# Designing a nanobody against a PLAT domain protein

The target is a PLAT domain-containing protein from Orbiliaceae.

Target sequence: MASAFSITITIKNDADFPLTFTGYGGQAGSDFETYPPQVISEHSSETFKETLEEIKNSTEGNASWNMLDQENFDFVDLKLVWLSGEQPLFKAEITGDENGKYELTSTVDGSTKVNVTVTLSKK

Starting nanobody, numbered sequentially: QVQLQESGGGLVQPGGSLRLSCAASGSISSINVMGWYRQDPGKGRELVALIYRNDYLFYAGSVKGRFTISRDNAKNTVYLEMSSLKPEDTAVYYCNAQLSRGGKKGELFWGQGTQVTVSS

Predicted structure:
């Protein structure tokens, strides 16, 4: 078995404009099995996955996207931060939604094989 | 500062075609999105098409399949190829550039507009 831990993240973009990738980060010693998507089209979903080789280790990962709201010209940033390993954690937030038009929700399931769904929607 | 110069507008019959151009100059390295809006007199500007820095394309539903946006990075120019034109496409077409600034609301730049008239 090559990996003891994984986190699979699905981003559902239920908004009217695309999310475009702005970057990722993380600790050396973990790998994306599937890289963060460059674009998450409007009204679409994309999935990516990170794995860890050591069963007792944890690592921090992060990824971010921007949505240019063409109705209000807000630059809305979606940021994800997670810890993989024995005690996984996940956080998602948006910033730049100056007009309060968006809602962000997430679900997290599993322990060693974590599944996350993050949904960005228009209020 | 970013300057946008449109060209290519004109009078055309229904079913005809036009190509609009928008040349960008000035401080263009931070442009995230360029594209086209259009406006009838007395109305707000309507989004037509966008091209993102990563080449993602976005079209308004009313123009999908008829209009094509593209970019020539060597010339810093964005094109709107319009085909199967209808009288409803009659408007002033404006080029737009959208720049992000870290920690601040993005900046918008507009061209002067170019008239497209579709009339039999």
């Amino acid at each position: 078995m090559a990996s003891a831990f994984s986190i699979t993240i699905t981003i559902k973009n239920d908004a009217d404009f695309p999310l475009t990738f702005t970057g990722y980060g993380g600790q050396a010693g973990s790998d994306f099995e599937t890289y963060p998507p460059q674009v998450i089209s409007e009204h679409s979903s994309e999935t990516f996955k990170e794995t860890l080789e050591e069963i007792k280790n944890s690592t921090e990962g992060n990824a971010s996207w921007n949505m240019l709201d063409q109705e209000n010209f807000d630059f809305v940033d979606l940021k994800l931060v997670w810890l993989s390993g024995e005690q996984p954690l996940f956080k998602a937030e948006i910033t730049g939604d100056e007009n309060g038009k968006y809602e962000l929700t997430s679900t997290v399931d599993g322990s060693t094989k974590v599944n996350v769904t993050v949904t960005l929607s228009k209020k | 500062q970013v300057q946008l110069q449109e060209s290519g507008g004109g009078l055309v019959q229904p079913g005809g075609s036009l190509r609009l151009s928008c040349a960008a100059s000035g401080s263009i390295s931070s442009i995230n999105v360029m594209g086209w809006y259009r406006q009838d007199p007395g109305k707000g500007r309507e989004l037509v098409a966008l091209i993102y820095r990563n080449d993602y394309l976005f079209y308004a539903g009313s123009v999908k399949g008829r209009f094509t946006i593209s970019r020539d990075n060597a010339k810093n120019t964005v094109y709107l190829e319009m085909s199967s034109l209808k009288p409803e496409d009659t408007a002033v077409y404006y080029c737009n550039a959208q720049l992000s600034r870290g920690g601040k609301k993005g900046e918008l730049f507009w061209g002067q507009g170019t008239q497209v008239t579709v009339s039999s």

Every structure and outcome here is computed by structure prediction, and none comes from a binding measurement.

## 1. L50Y

The binder's L50, in CDR2, rests against the target's Q70. What happens with a larger, aromatic side chain?

Prediction: The mutant comes out far behind the starting design, with no reliable pose. Tyrosine may be too bulky for this spot.

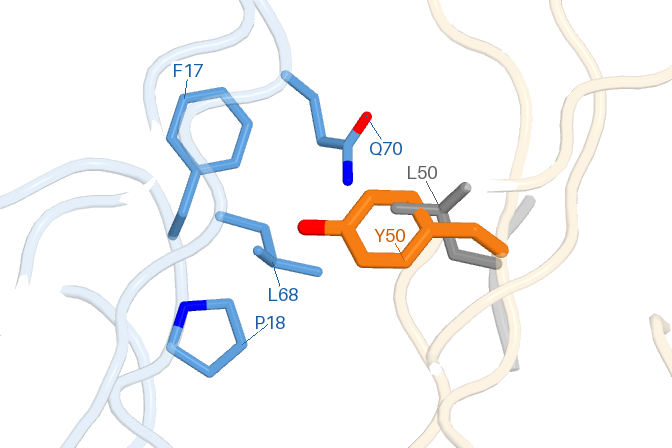
L50Y near target F17, P18, L68 and Q70, with the old side chain gray, the new one orange and target residues blue. Throughout, dashed lines are the polar contacts of just the one model drawn; the discussion ignores those that don't recur across predictions.

## 2. L99R

In CDR3, L99 only grazes the target's F75. Does a positive charge here matter?

Prediction: Predicted affinity increases, and L99R is carried forward. Arginine also just grazes F75, while the binder's F58 gains contact with target P18. The contacts offer no clear explanation.

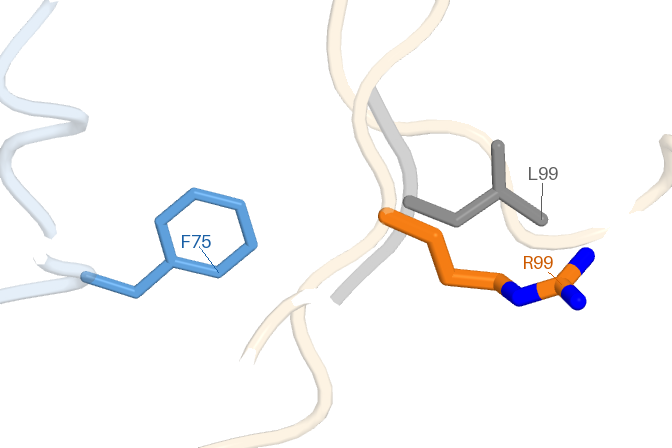
L99R beside target F75.

## 3. Y52W

CDR2's Y52 lies against target P18 and T20. How does tryptophan compare?

Prediction: It falls far behind the best design so far, and its placement is uncertain. The double ring probably needs more room than the site offers.

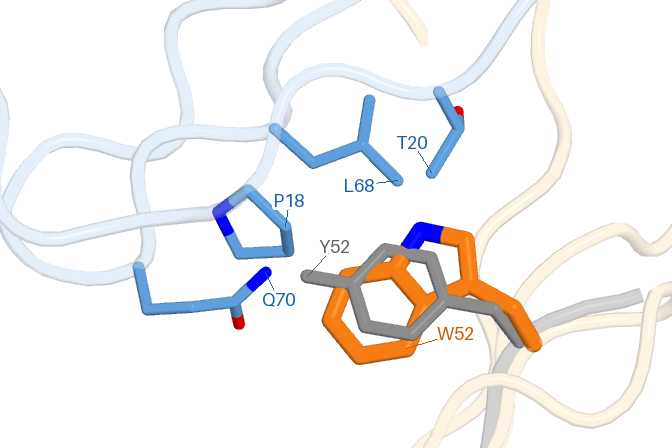
Y52W overlaid on the earlier pose, near target P18, T20, L68 and Q70.

## 4. S100Y

The small S100 of CDR3 touches target F75. What does a tyrosine do there?

Prediction: The replacement is predicted to destabilize the complex. Y100 hydrogen-bonds to target T20 and meets T22, N66 and F75, but the binder's Q98 loses contact with target F73 as W110 gains it. Fitting the ring may disturb the loop, so extra contacts need not help.

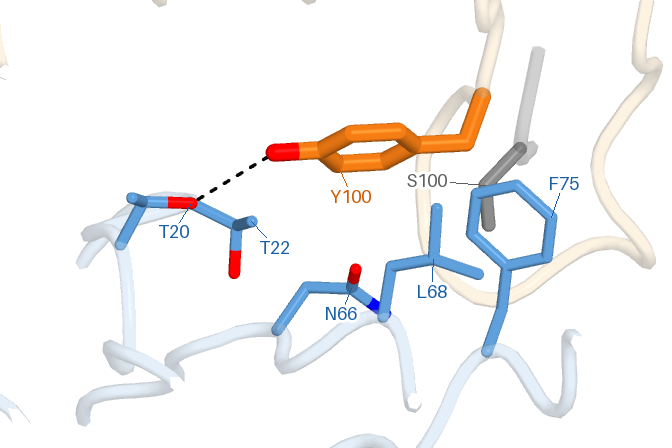
S100Y among target T20, T22, N66, L68 and F75.

## 5. Y56E

Y56, in CDR2, packs against target P18, V39 and S41 and hydrogen-bonds to S41 and E42. Can glutamate do that job?

Prediction: Predicted affinity decreases sharply, and no dependable pose emerges. Losing the ring likely costs packing, and target E42 may repel the new charge.

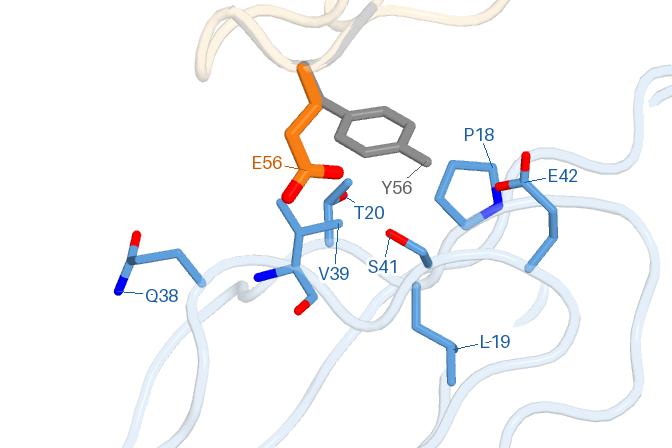
Y56E overlaid on the earlier pose, near target P18, V39, S41 and E42.

## 6. L108W

CDR3's L108 sits against target F73. What follows from pairing that ring with tryptophan?

Prediction: The mutant comes out far behind. W108 reaches target Q70, F73 and F75 and hydrogen-bonds to F73's backbone, yet the binder's Q98 again loses F73. The large ring may crowd its neighbor out.

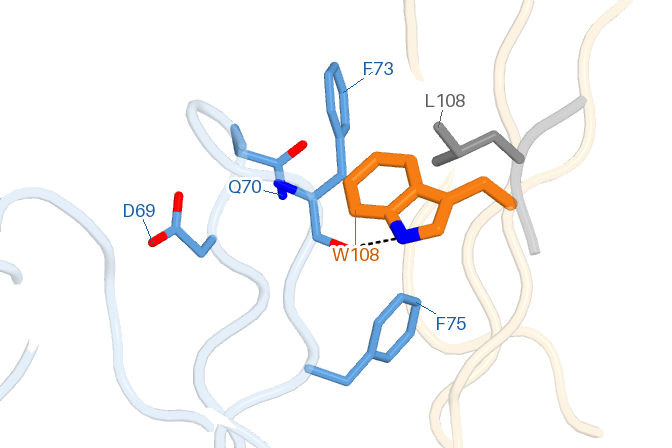
L108W near target D69, Q70, F73 and F75.

## 7. N54F

N54, in CDR2, makes only slight contact with target T20, Q38 and V39. How does a hydrophobic ring fare?

Prediction: Predicted affinity increases greatly, and this becomes the best design so far. F54 packs against all three residues and F21, apparently covering surface that asparagine leaves open. The binder's Y52 and R53 gain hydrogen bonds to target Q70 and the F21 backbone, respectively, while its L47 leaves Q70.

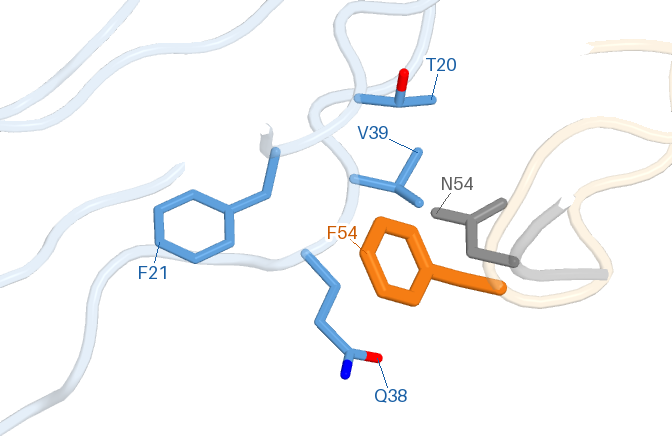
N54F beside target T20, F21, Q38 and V39.

## 8. Y56M and L108Y

The binder's Y56 contacts target P18, V39, S41 and E42, and its L108 contacts F73. What if the first loses a ring and the second gains one?

Prediction: The pair comes out far behind, without a trustworthy pose. This mutant cannot tell us which replacement is responsible.

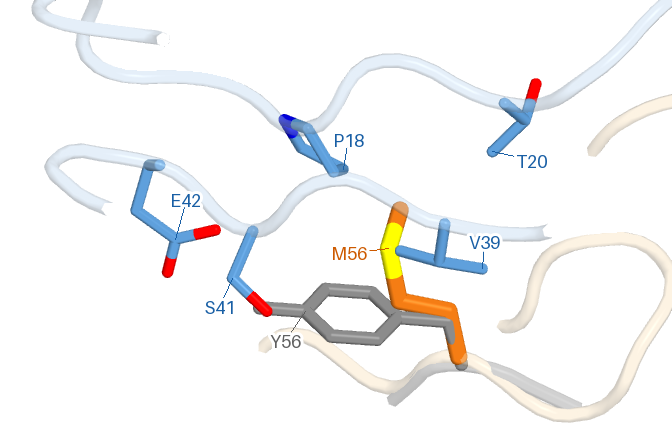
Y56M overlaid on the earlier pose, near target P18, T20, V39, S41 and E42.

## 9. Y52F and L108W

The binder's Y52 touches target P18 and T20 and now hydrogen-bonds to Q70, while L108 rests on F73. How does removing that hydroxyl combine with enlarging the leucine?

Prediction: The combination is predicted to destabilize the complex strongly. F52 keeps its packing but loses the hydrogen bond. W108 meets target L68, F73 and D74, and the binder's Q98 loses F73. L108W did poorly alone, so the hydroxyl's own worth stays unknown.

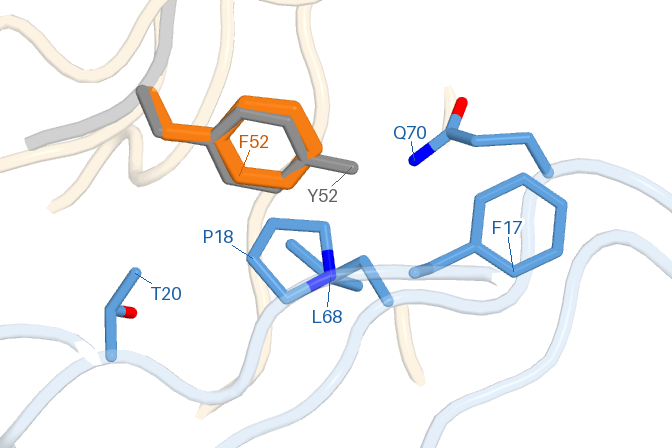
Y52F near target F17, P18, T20, L68 and Q70.

## 10. F54T

The binder's F54 covers target T20, F21, Q38 and V39. What does a small, branched threonine do instead?

Prediction: Predicted affinity decreases steeply. T54 only brushes V39, and the hydrogen bonds that Y52 and R53 gained with N54F disappear. Threonine seems too short to span this patch.

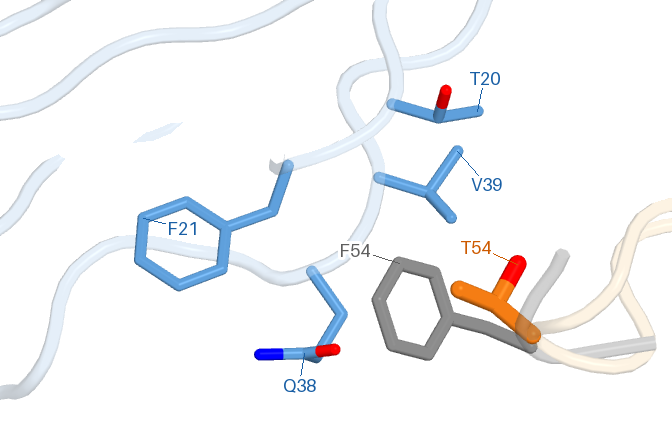
F54T beside target T20, F21, Q38 and V39.

## 11. S100A

The binder's S100 touches target F75 and now hydrogen-bonds to N66. How much does its hydroxyl matter?

Prediction: The mutant comes out about level and is not kept. Alanine retains the F75 contact, suggesting that the bond to N66 contributes little.

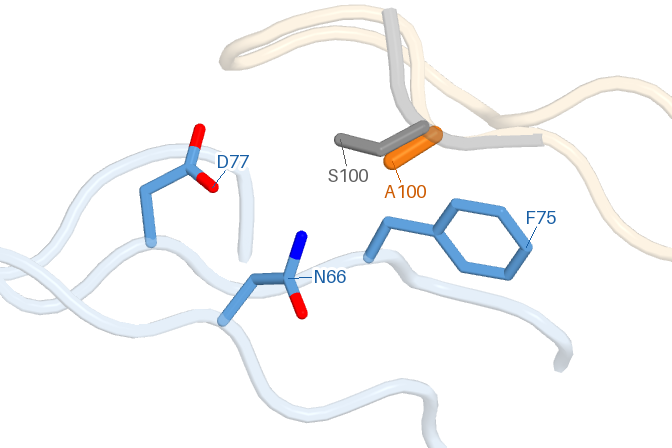
S100A near target N66, F75 and D77.

## 12. Y56M

The binder's Y56 both packs and hydrogen-bonds along target P18, V39, S41 and E42. What does methionine do on its own?

Prediction: It comes out far behind, with no reliable placement. Y56M could therefore account for mutant 8 by itself. Since glutamate also fares badly, the site probably needs tyrosine's ring, its hydroxyl or both.

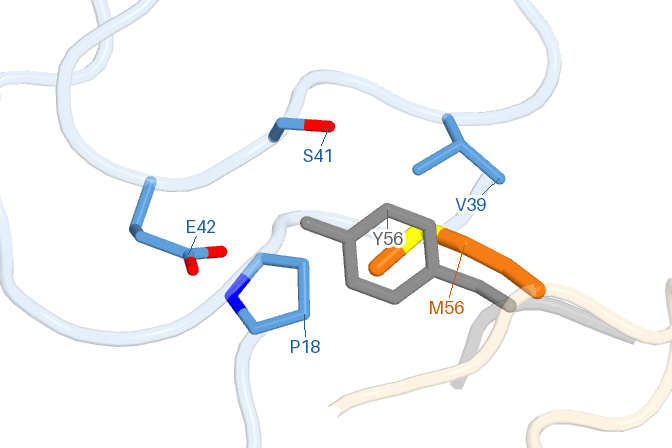
Y56M near target P18, V39, S41 and E42.

## 13. N32D and S100A

N32, in CDR1, skims target N66 and L68, while S100 contacts N66 and F75. What happens with aspartate at the first position and alanine at the second?

Prediction: The pair is predicted to stabilize the complex, and both replacements are carried forward. D32 remains peripheral and A100 keeps F75, while the binder's R53 gains hydrogen bonds to target T20's side chain and backbone. S100A alone was neutral, which points to N32D or the combination, perhaps acting indirectly through R53.

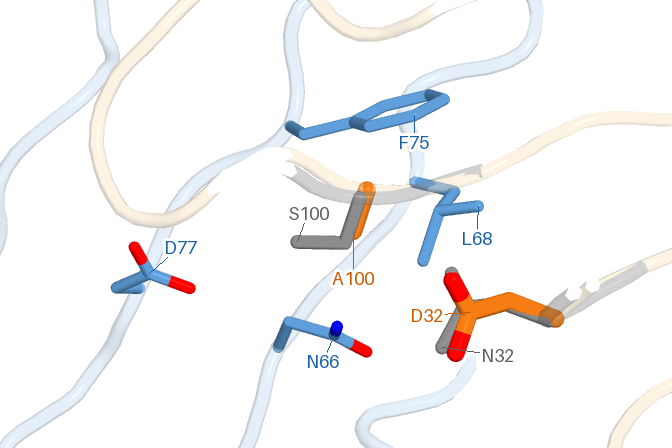
N32D and S100A near target N66, L68, F75 and D77.

## 14. F54M

The binder's F54 now lies on target F21, Q38 and V39. Can a flexible hydrophobic chain stand in for it?

Prediction: The mutant comes out behind, though by less than threonine did. M54 packs against T20 and V39 but misses F21 and Q38, and the binder's Y52 and R53 lose their hydrogen bonds to target Q70 and T20. A broad, flat ring seems to fit better.

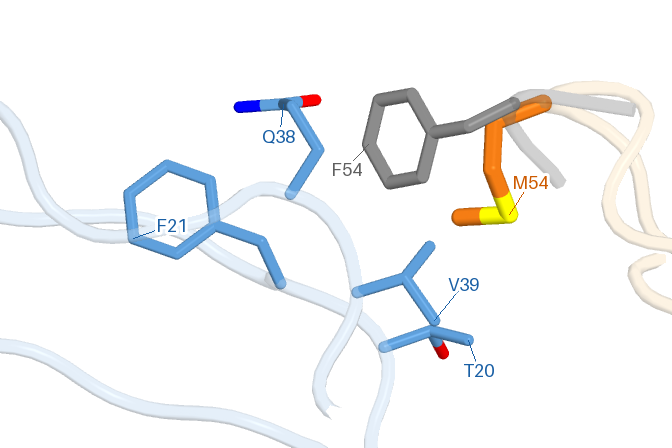
F54M beside target T20, F21, Q38 and V39.

## 15. G106R and L108E

In CDR3, G106 lightly touches target F73 and F75, and L108 packs against F73. What do two charged side chains do here?

Prediction: Predicted affinity decreases substantially. R106 meets target L68 and F73 and hydrogen-bonds to D69's backbone, but E108 scarcely reaches F73. The binder's Y37 and R53 also lose hydrogen bonds. Lost hydrophobic packing or lost glycine flexibility could be responsible.

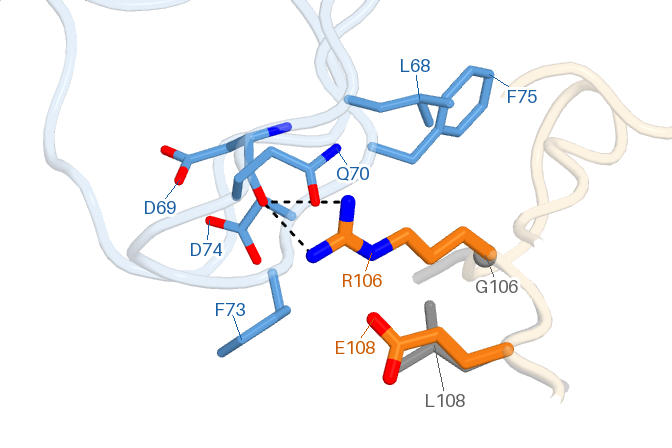
G106R and L108E near target L68, D69, Q70, F73, D74 and F75.

## 16. Y52Q

The binder's Y52 packs against target P18 and T20 and hydrogen-bonds to Q70. How does glutamine, polar but ringless, compare?

Prediction: This replacement is predicted to destabilize the complex greatly. Q52 only grazes P18, and the binder's F58 loses target F17 and P18. Taken with tryptophan's result, this suggests a site sized for a single ring.

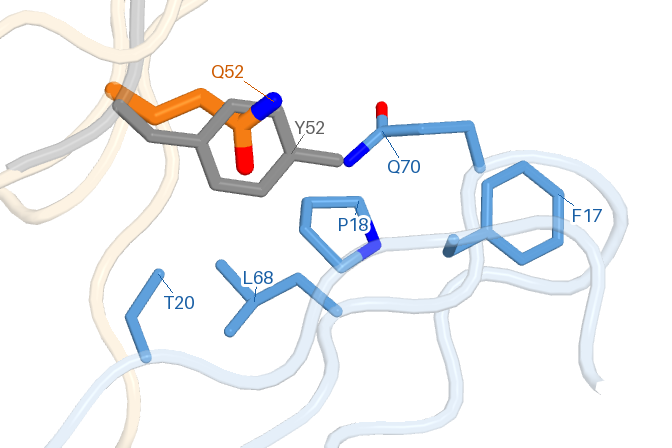
Y52Q near target F17, P18, T20, L68 and Q70.

## 17. F54N

The binder's F54 rests on target F21, Q38 and V39. With N32D and S100A in place, what does restoring asparagine do?

Prediction: The mutant lands far behind the best design so far. N54 makes only glancing contacts, and the binder's Y52 and R53 lose their hydrogen bonds to target Q70 and T20. The ring appears to support its neighbors as well as packing directly.

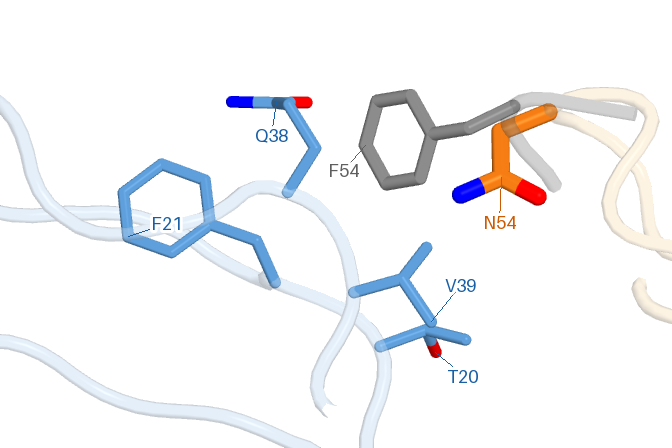
F54N beside target T20, F21, Q38 and V39.

## What this target wants

The best design overall is mutant 13, carrying N32D, N54F, L99R and S100A. It comes out far ahead of the start in the prediction, with a confidently modelled interface.

Final sequence: QVQLQESGGGLVQPGGSLRLSCAASGSISSIDVMGWYRQDPGKGRELVALIYRFDYLFYAGSVKGRFTISRDNAKNTVYLEMSSLKPEDTAVYYCNAQRARGGKKGELFWGQGTQVTVSS

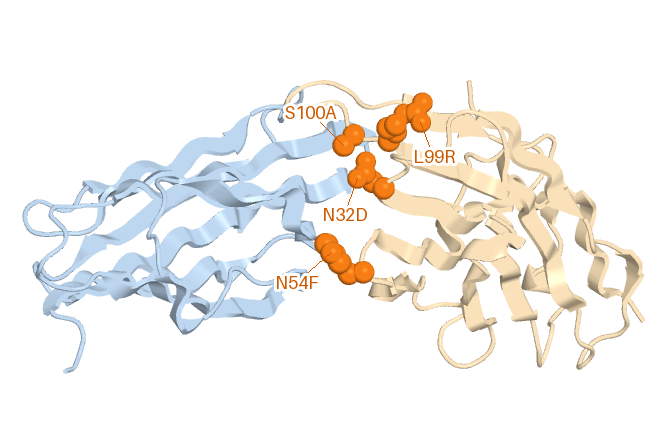
The final complex, with the target pale blue, the binder pale orange and side chains that differ from the start as orange spheres.

The predictions favor an aromatic CDR2: Y52 against target P18 and T20, F54 over F21, Q38 and V39, and Y56 along P18, V39, S41 and E42. Position 54 gives the largest gain, with phenylalanine ahead of methionine and far ahead of threonine or asparagine. R53 and F58, never varied, add hydrogen bonds and packing.

Around target Q70, F73 and F75, the predictions favor modest sizes: leucine at binder positions 50 and 108, and alanine or serine at 100. The untested Y37 and Q98 hydrogen-bond to Q70, and K105 forms a salt bridge with target D74. R99 and D32 are favored at the periphery, for less certain reasons.

The changes to avoid, by these predictions, are removing the rings at 52, 54 or 56, adding bulk at 50, 52, 100 or 108, and introducing the charged pair at 106 and 108. New contacts seem to help most when they leave the neighboring ones intact.